The target is an EF-hand domain-containing protein from Pentapetalae.

Target sequence: MVHVDDFAGALVARFVTVWFPKLEVKVKVPVTEEQLLKIFQDCDKNKDGRLDKVELKEAFRVLGSRVPNIRACRAIHHCDNNLDGVISDQEMSHLISYALRHGYKVAY

Starting minibinder sequence: SLEELEEILKDSPVYQEAGLELFRDMAEDFLEEHSPEEFDEYIEAKMEANGGDPLKVAIDYMAEKNGMSPEEALREFLEAIAQQ

Here is the predicted structure of the unmutated complex.
Amino acid sequence: MVHVDDFAGALVARFVTVWFPKLEVKVKVPVTEEQLLKIFQDCDKNKDGRLDKVELKEAFRVLGSRVPNIRACRAIHHCDNNLDGVISDQEMSHLISYALRHGYKVAY
Amino acid sequence: SLEELEEILKDSPVYQEAGLELFRDMAEDFLEEHSPEEFDEYIEAKMEANGGDPLKVAIDYMAEKNGMSPEEALREFLEAIAQQ
């Protein structure tokens, strides 16, 4: 059984000290499902249960992303199964799972 | 030009943080569908194609996944940093 949440961090660590030597490496602390849900729900300004690219960009900015525009675009391409350019209420659980795997909180 | 904008921004801490973020996200995204061995092969090939620049590797990856050109992805990256 493969434990997904540890592999990317260990693999990336091999490259960080070589390719990003001036950065102080911070351990990525996953956000909780509750925190993600609240942030995404707060960014649905018209409360229609849908998140467009602009709303997702703001959500990723709130999560601390330095590239919220690219993150929002990637999230839509990953989670938008019907290709209508928004994340629907039905796709919200997929978005939460995506964000948990790709959490942006930086600790330490 | 994009090259001039990058030269202005590349020493900022925000640029370096953004680059690391993008590289980590690429790795997590890739590993959802591929093995660590496949990731190593992908990185080796893409580093060679991009002159040993890991940021350009991450930019290329995200451009492909988001349906945009590498130039547009780089512009989006630099514009995000410039707004901070």
């Amino acid at each position: 059984m493969v434990h997904v949440d540890d592999f990317a961090g260990a693999l990336v660590a091999r490259f960080v000290t070589v390719w990003f030597p001036k950065l102080e490496v911070k351990v990525k602390v996953p956000v909780t499902e509750e925190q993600l849900l609240k942030i995404f729900q707060d960014c649905d300004k018209n409360k229609d249960g849908r998140l467009d690219k602009v709303e997702l960009k703001e959500a990723f900015r709130v999560l601390g992303s330095r590239v919220p525009n690219i993150r929002a675009c990637r999230a839509i391409h990953h989670c938008d199964n019907n290709l209508d350019g928004v994340i629907s209420d039905q796709e919200m659980s997929h978005l939460i799972s995506y964000a948990l795997r790709h959490g942006y909180k930086v600790a330490y | 030009s994009l090259e001039e904008l990058e030269e202005i921004l590349k020493d900022s801490p925000v640029y370096q943080e953004a680059g690391l973020e993008l590289f980590r996200d690429m790795a997590e995204d890739f590993l959802e569908e591929h093995s660590p061995e496949e990731f190593d092969e992908y990185i080796e090939a893409k580093m060679e194609a991009n002159g040993g620049d890991p940021l350009k590797v991450a930019i290329d990856y995200m451009a492909e996944k988001n349906g945009m050109s590498p130039e547009e992805a780089l512009r989006e990256f630099l514009e995000a940093i410039a707004q901070q």

All structures and effects on binding described here were predicted by computation, and none was measured.

The first round paired E17N with K65R, and predicted affinity fell sharply. In the starting design, binder Glu17 formed a salt bridge with target Arg66 and touched target Leu23, while binder Lys65 rested against target Arg74. Asparagine removed a charge suited to that basic surface, but the variant could not be placed reliably, so the cause stayed uncertain. The starting design remained the baseline.

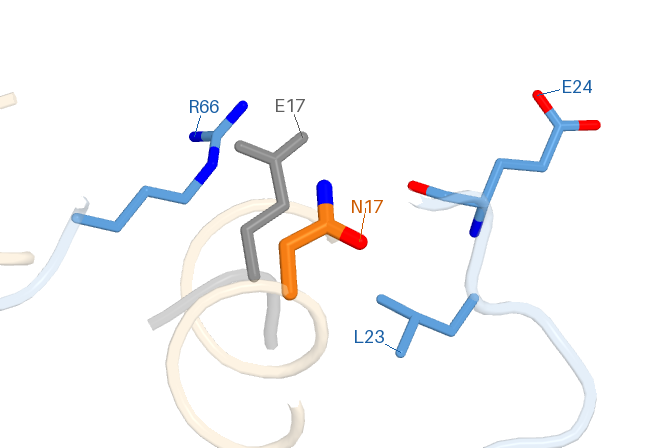
E17N near target Leu23 and Arg66, with the old side chain in gray, the new one in orange and target residues in blue. Here and below, any dashes link polar atoms that lie close in one sampled model; the text counts only contacts that most of the models share.

Round two tried E76M and A80S, which left predicted binding about the same. Binder Met76 kept the backbone hydrogen bond to target Asn69 and the contact with target Ile70, but lost glutamate's side-chain hydrogen bond. Binder Ser80 added a hydrogen bond to the backbone of target Arg66. Gains and losses may have canceled, and neither substitution was kept.

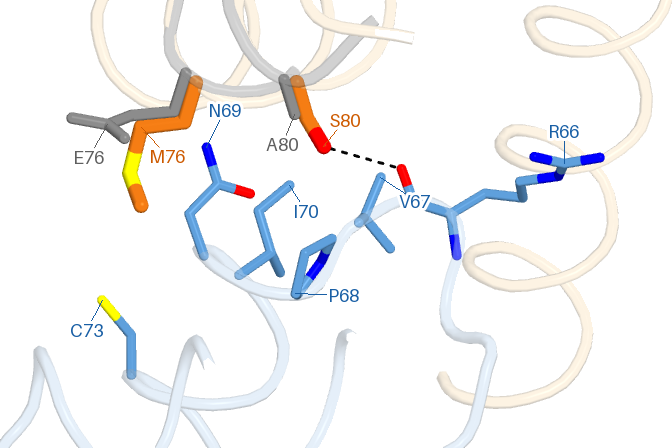
E76M and A80S beside target Arg66, Asn69 and Ile70.

With D25E and F77L, the binder was less likely to bind, by the model. Its Asp25 had nestled against target Arg71 and His102. The longer glutamate preserved the polar bonds to both and reached target Arg74, but lost the close packing. Binder Leu77 touched target Val67 as phenylalanine had. An extra salt bridge apparently did not ensure a better fit, and the pair was dropped.

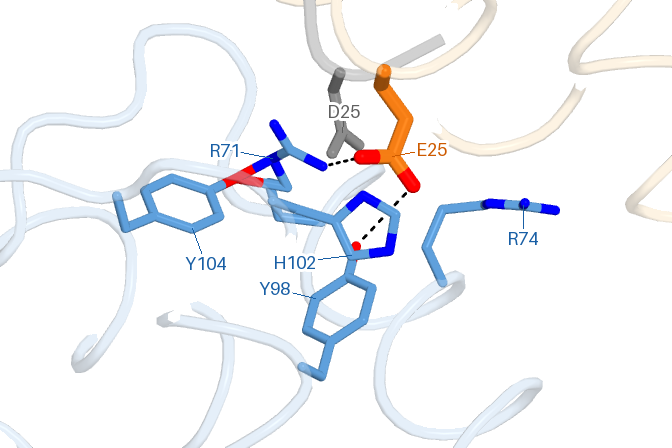
D25E among target Arg71, Arg74 and His102.

E28D and Q84M came next and were predicted to diminish binding greatly. Binder Glu28 had touched target Ala8 and His102 and paired with target Lys28, while binder Gln84 had hydrogen-bonded to target Arg66. Aspartate has less reach and methionine lacks glutamine's amide, but without a trustworthy model of the complex, neither explanation could be checked.

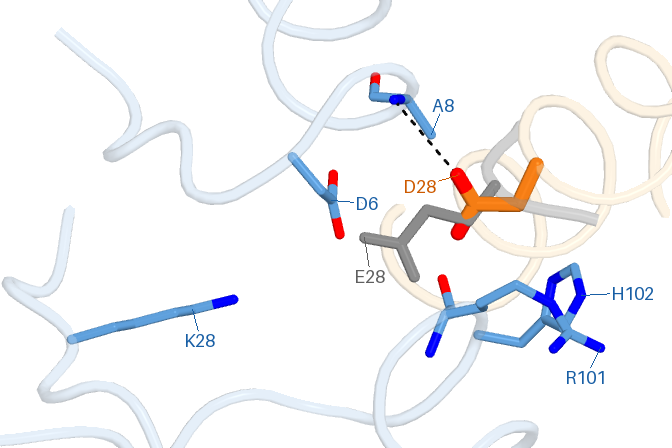
E28D with target Ala8, Lys28 and His102.

Round five combined E32K, P36E and K65R, and predicted affinity fell steeply. Binder Glu32 had formed a salt bridge with target Arg101 and hydrogen bonds with target His78 and His102. Lysine instead put a positive charge beside that arginine, a plausible source of repulsion. In addition, binder Arg65 lost the contact with target Arg74, while binder position 36 only grazed target Leu11 before and after.

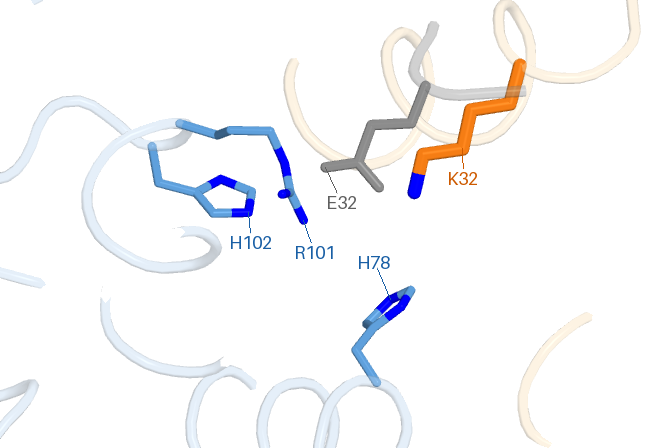
E32K facing target His78, Arg101 and His102.

L31V together with E32T was predicted to diminish binding. Binder Leu31 had lain against Ala8 and Leu11 on a target helix, whereas the shorter valine met target Phe7 instead. Binder Thr32 made no lasting contact, giving up glutamate's polar network around target Arg101. Either loss could have mattered, and the baseline stood.

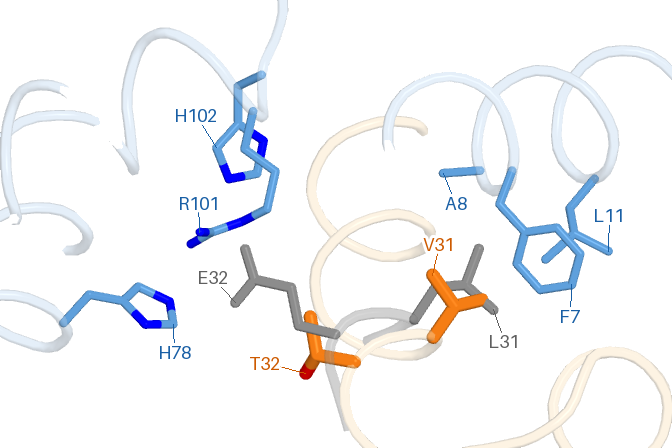
L31V and E32T near target Phe7, Ala8, Leu11 and Arg101.

In round seven, L22F, D25K and E76T made the design far less likely to bind, by the model. Binder Leu22 had only brushed target Val67 and Ile70, and binder Glu76 had bonded to target Asn69. The charge reversal was a natural suspect, since binder Asp25 had paired with target Arg71, but no dependable binding arrangement emerged to support that idea.

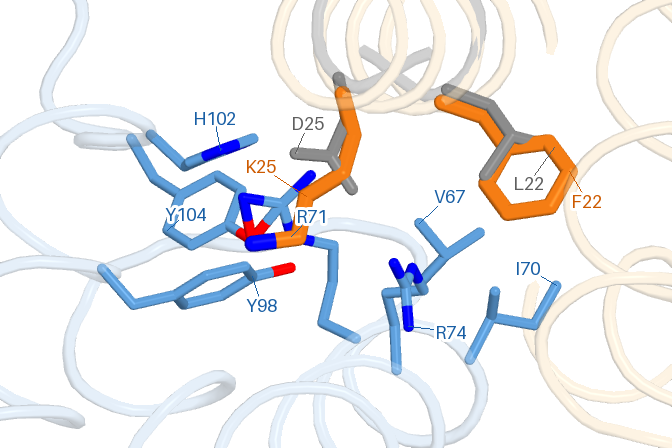
D25K and L22F, with the variant laid onto the earlier design's pose, near target Val67, Ile70, Arg71 and Arg74.

After F23G and K65E, predicted affinity fell. Binder Phe23 had sat among the target's aromatic Phe15, Trp19 and Phe20, and glycine retained only a faint touch on the first of these. Binder Glu65 gained hydrogen bonds to target His77, but these seemingly could not offset the missing ring. Glycine may also have loosened the binder's second helix.

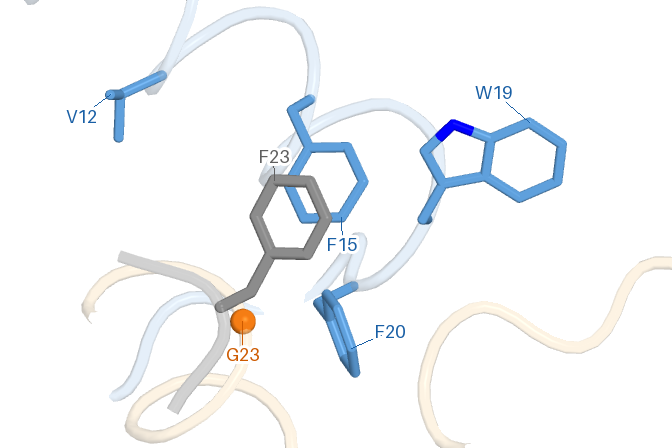
F23G against target Phe15, Trp19 and Phe20.

Round nine introduced E21N and E76K, a pair predicted to diminish binding severely. Binder Glu21 had hydrogen-bonded to a target loop at Ser65 and the backbone of Arg66, and binder Glu76 to nearby target Asn69. Both substitutions made the binder less negative opposite an arginine-rich stretch. That may have hurt, although the variant's placement was too uncertain to interpret.

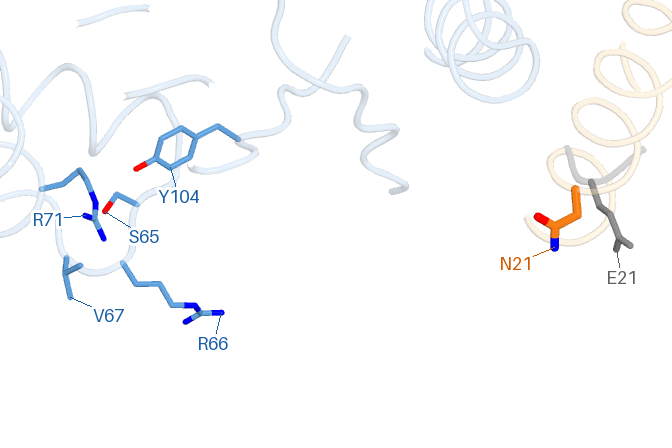
E21N beside target Ser65, Arg66, Val67 and Arg71.

Round ten brought G19M, D40E and E41A, and predicted affinity rose. Binder Gly19 had scarcely reached target Phe20, whereas methionine packed against the ring. Binder Glu40 kept aspartate's salt bridge to target Arg14, and its longer chain also lay against target Leu11 and Phe15. Binder position 41 had no stable target contact in either form.

The neighbors adjusted too: binder Tyr15 and Gln16 picked up target Phe20, while binder Phe23 exchanged target Phe15 and Phe20 for Val12. Fuller coverage of this hydrophobic face probably helped, as might the greater helix preference of all three new residues, though none was tested alone. All three were carried into the new baseline.

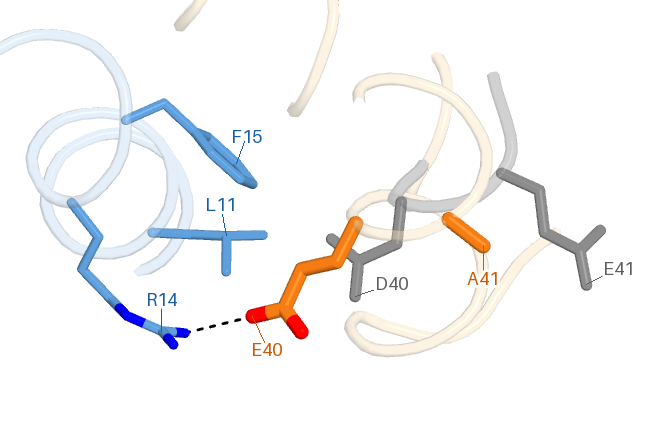
D40E and E41A with target Leu11, Arg14 and Phe15.

On that baseline, E17K and M19I left predicted affinity essentially level. Binder Ile19 still touched target Phe20, suggesting that another hydrophobic side chain could serve there. Binder Lys17 lost the salt bridges to target Lys26 and Arg66 and sat near the latter's positive charge, while touching target Leu23. The contacts did not explain why this cost so little. The pair was not adopted.

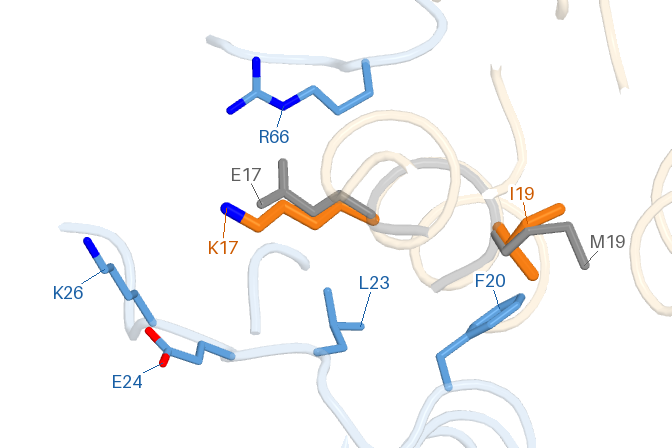
E17K and M19I near target Phe20, Leu23, Lys26 and Arg66.

The combination of E17A, F23L and D25G was much less likely to bind, by the model. Binder Ala17 gave up the salt bridges to target Lys26 and Arg66, and binder Gly25 those to target Arg71 and Arg74. Binder Leu23 held on to target Val12 and Trp19 but not Val16. The whole binder shifted, perhaps because several anchors weakened at once.

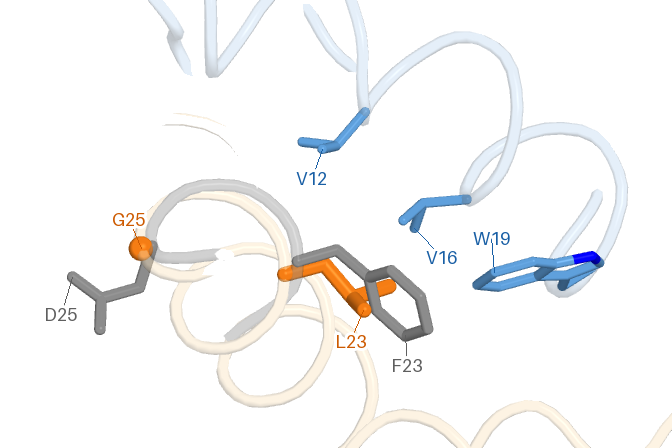
F23L and D25G, with the old binder laid onto the new pose, alongside target Val12, Val16 and Trp19.

Round thirteen tested A27P, F39L and M47Q, and predicted affinity fell a long way. All three original residues had made nonpolar contacts: binder Ala27 with target Ala8, binder Phe39 with target Leu11 and Val12, and binder Met47 with target Trp19. Proline could have distorted the second helix while the other substitutions weakened packing, but the model found no convincing way to seat this variant.

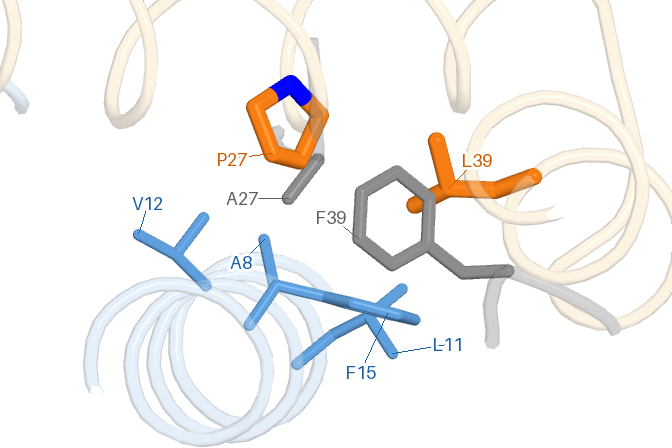
F39L and A27P by target Ala8, Leu11 and Val12.

E28N and E76M followed and were predicted to boost binding. Binder Asn28 only skimmed target Ala8 and His102, where glutamate had packed. Binder Met76 kept the backbone hydrogen bond to target Asn69 and laid its flexible, nonpolar side chain across target Asn69, Ile70 and Cys73. Binder Met68 also gained contact with that cysteine.

This packing offered a plausible explanation, but E76M had brought no net gain alongside A80S in round two. The benefit might therefore have depended on its partner substitution or on the changed baseline. Both E28N and E76M were carried forward.

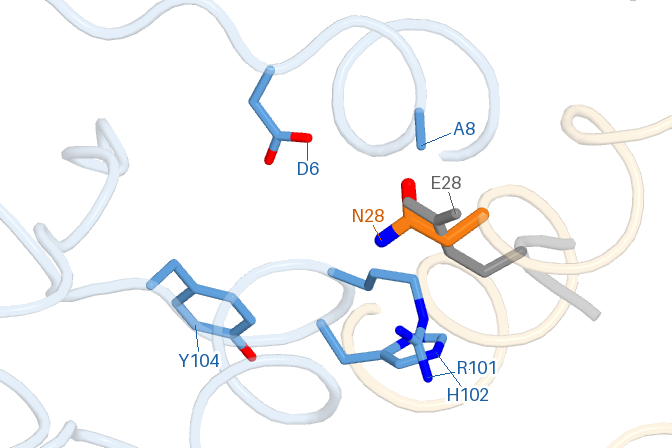
E28N near target Ala8, Arg101 and His102.

With L20Q and A73I, the design was about as likely to bind as the new baseline, by the model. Binder Leu20 had touched target Val12, Ala13, Val16, Leu23 and Val25, of which glutamine kept only Val16 and Leu23. Binder position 73 stayed at the fringe of target Ile70. New bonds from binder Asp25 to target Arg74 and Tyr98 may have compensated, and the baseline was retained.

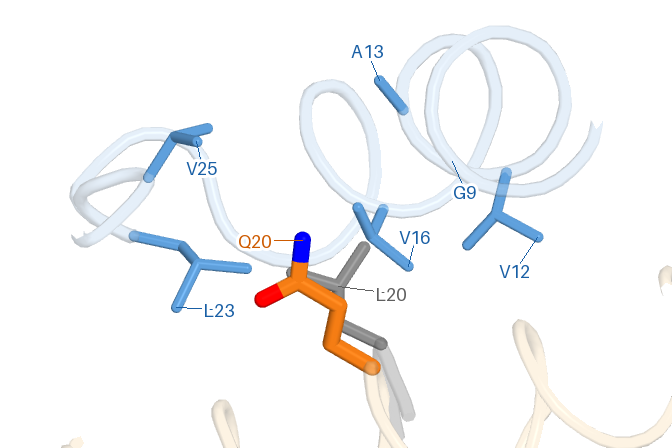
L20Q among target Val12, Ala13, Val16, Leu23 and Val25.

In round sixteen, F23Q and E40V were predicted to diminish binding. Binder Gln23 still touched target Trp19 and bonded to the backbone of target Val18, but lost the ring's contacts with target Val12 and Val16. Binder Val40 met target Phe7 in place of Leu11, Phe15 and the salt bridge partner Arg14. The binder moved on the target, suggesting that one or both original side chains had helped position it.

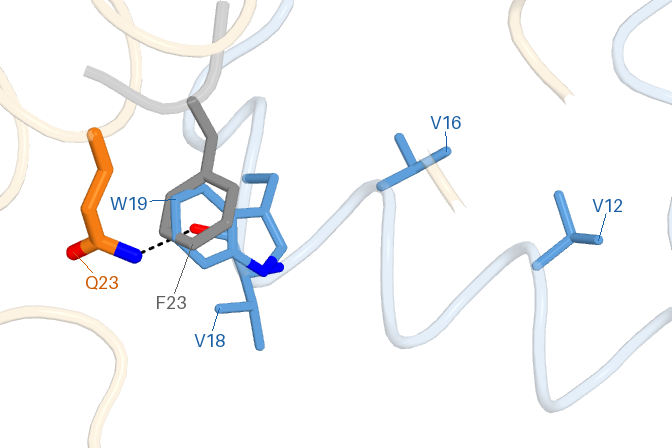
F23Q beside target Val12, Val16, Val18 and Trp19.

Q16Y, E17Y and L31F made the binder far less likely to bind, by the model. Its Gln16 had touched target Phe20 and Leu23, its Glu17 had paired with target Lys26 and Arg66, and its Leu31 had fitted against target Phe7, Ala8 and Leu11. The bulky rings may have crowded the interface, though the predicted complex was too unreliable to tell.

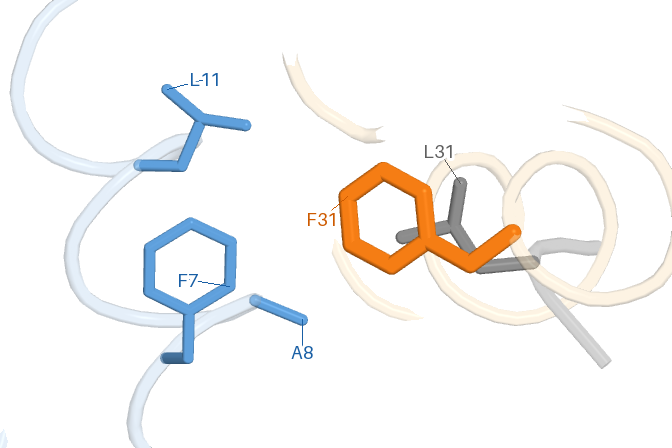
L31F against target Phe7, Ala8 and Leu11.

Round eighteen combined E17H, F39W and I81P, and predicted affinity fell sharply. Binder His17 traded glutamate's salt bridges for contact with target Leu23 and a hydrogen bond to the backbone of target Glu24. Binder Trp39 kept target Leu11 and Val12 but lost Phe15. Binder position 81 hardly met the target either way, so any harm from proline probably came from disturbing the fifth helix.

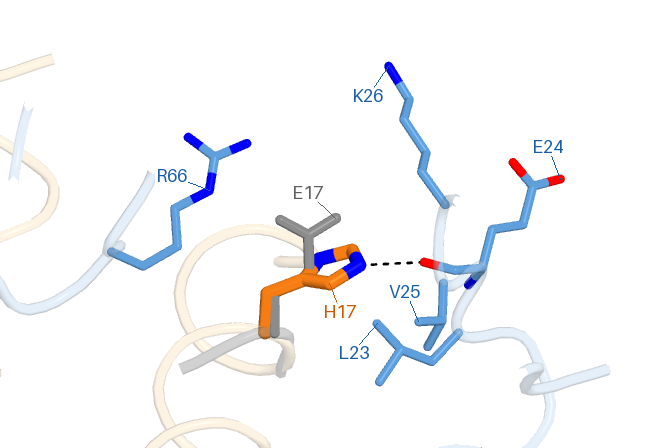
E17H near target Leu23, Glu24, Lys26 and Arg66.

The best design overall came from round fourteen. It carried G19M, E28N, D40E, E41A and E76M, had a confidently modelled interface, and was far more likely to bind than the starting design, by the model.

Final sequence: SLEELEEILKDSPVYQEAMLELFRDMANDFLEEHSPEEFEAYIEAKMEANGGDPLKVAIDYMAEKNGMSPEEALRMFLEAIAQQ

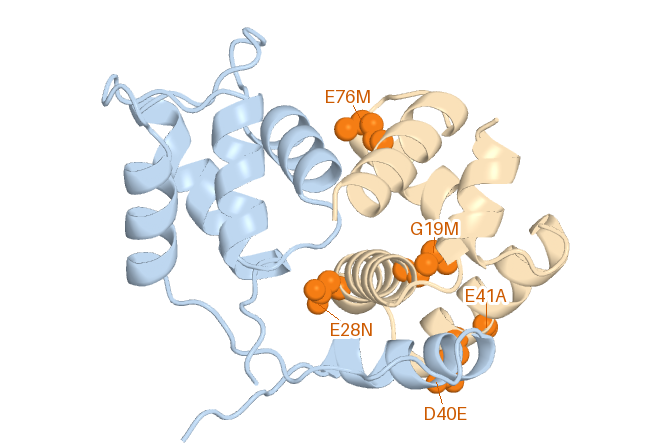
The whole final complex, with the target in pale blue, the binder in pale orange and side chains that differ from the start as orange spheres.

For this target, the predictions favored broad nonpolar coverage of the surface from target Phe7 to Phe20. Binder Met19, Leu20, Phe23, Leu31, Phe39, Ile43 and Met47 supplied much of it, and binder Glu40 combined packing with a salt bridge to target Arg14. Every variant that replaced binder Phe23, Leu31 or Phe39 fared worse, although always alongside other substitutions. Binder positions 19 and 20 appeared more forgiving.

Around the target's Arg66, Arg71 and Arg74, the predictions favored acidic and hydrogen-bonding partners, namely binder Glu21, Asp25, Asp29 and Gln84. Binder Glu17 formed salt bridges too, though one variant tolerated lysine there. Close by, hydrophobic binder Met76 and Phe77 covered target Val67, Ile70 and Cys73.

The model generally disfavored combinations that put lysine opposite target arginines at binder positions 25 or 32, introduced glycine or proline into helices, or added several aromatic rings at once. Its preferred binder had intact helices, closely fitted hydrophobic side chains and negative charges within reach of the target's arginines.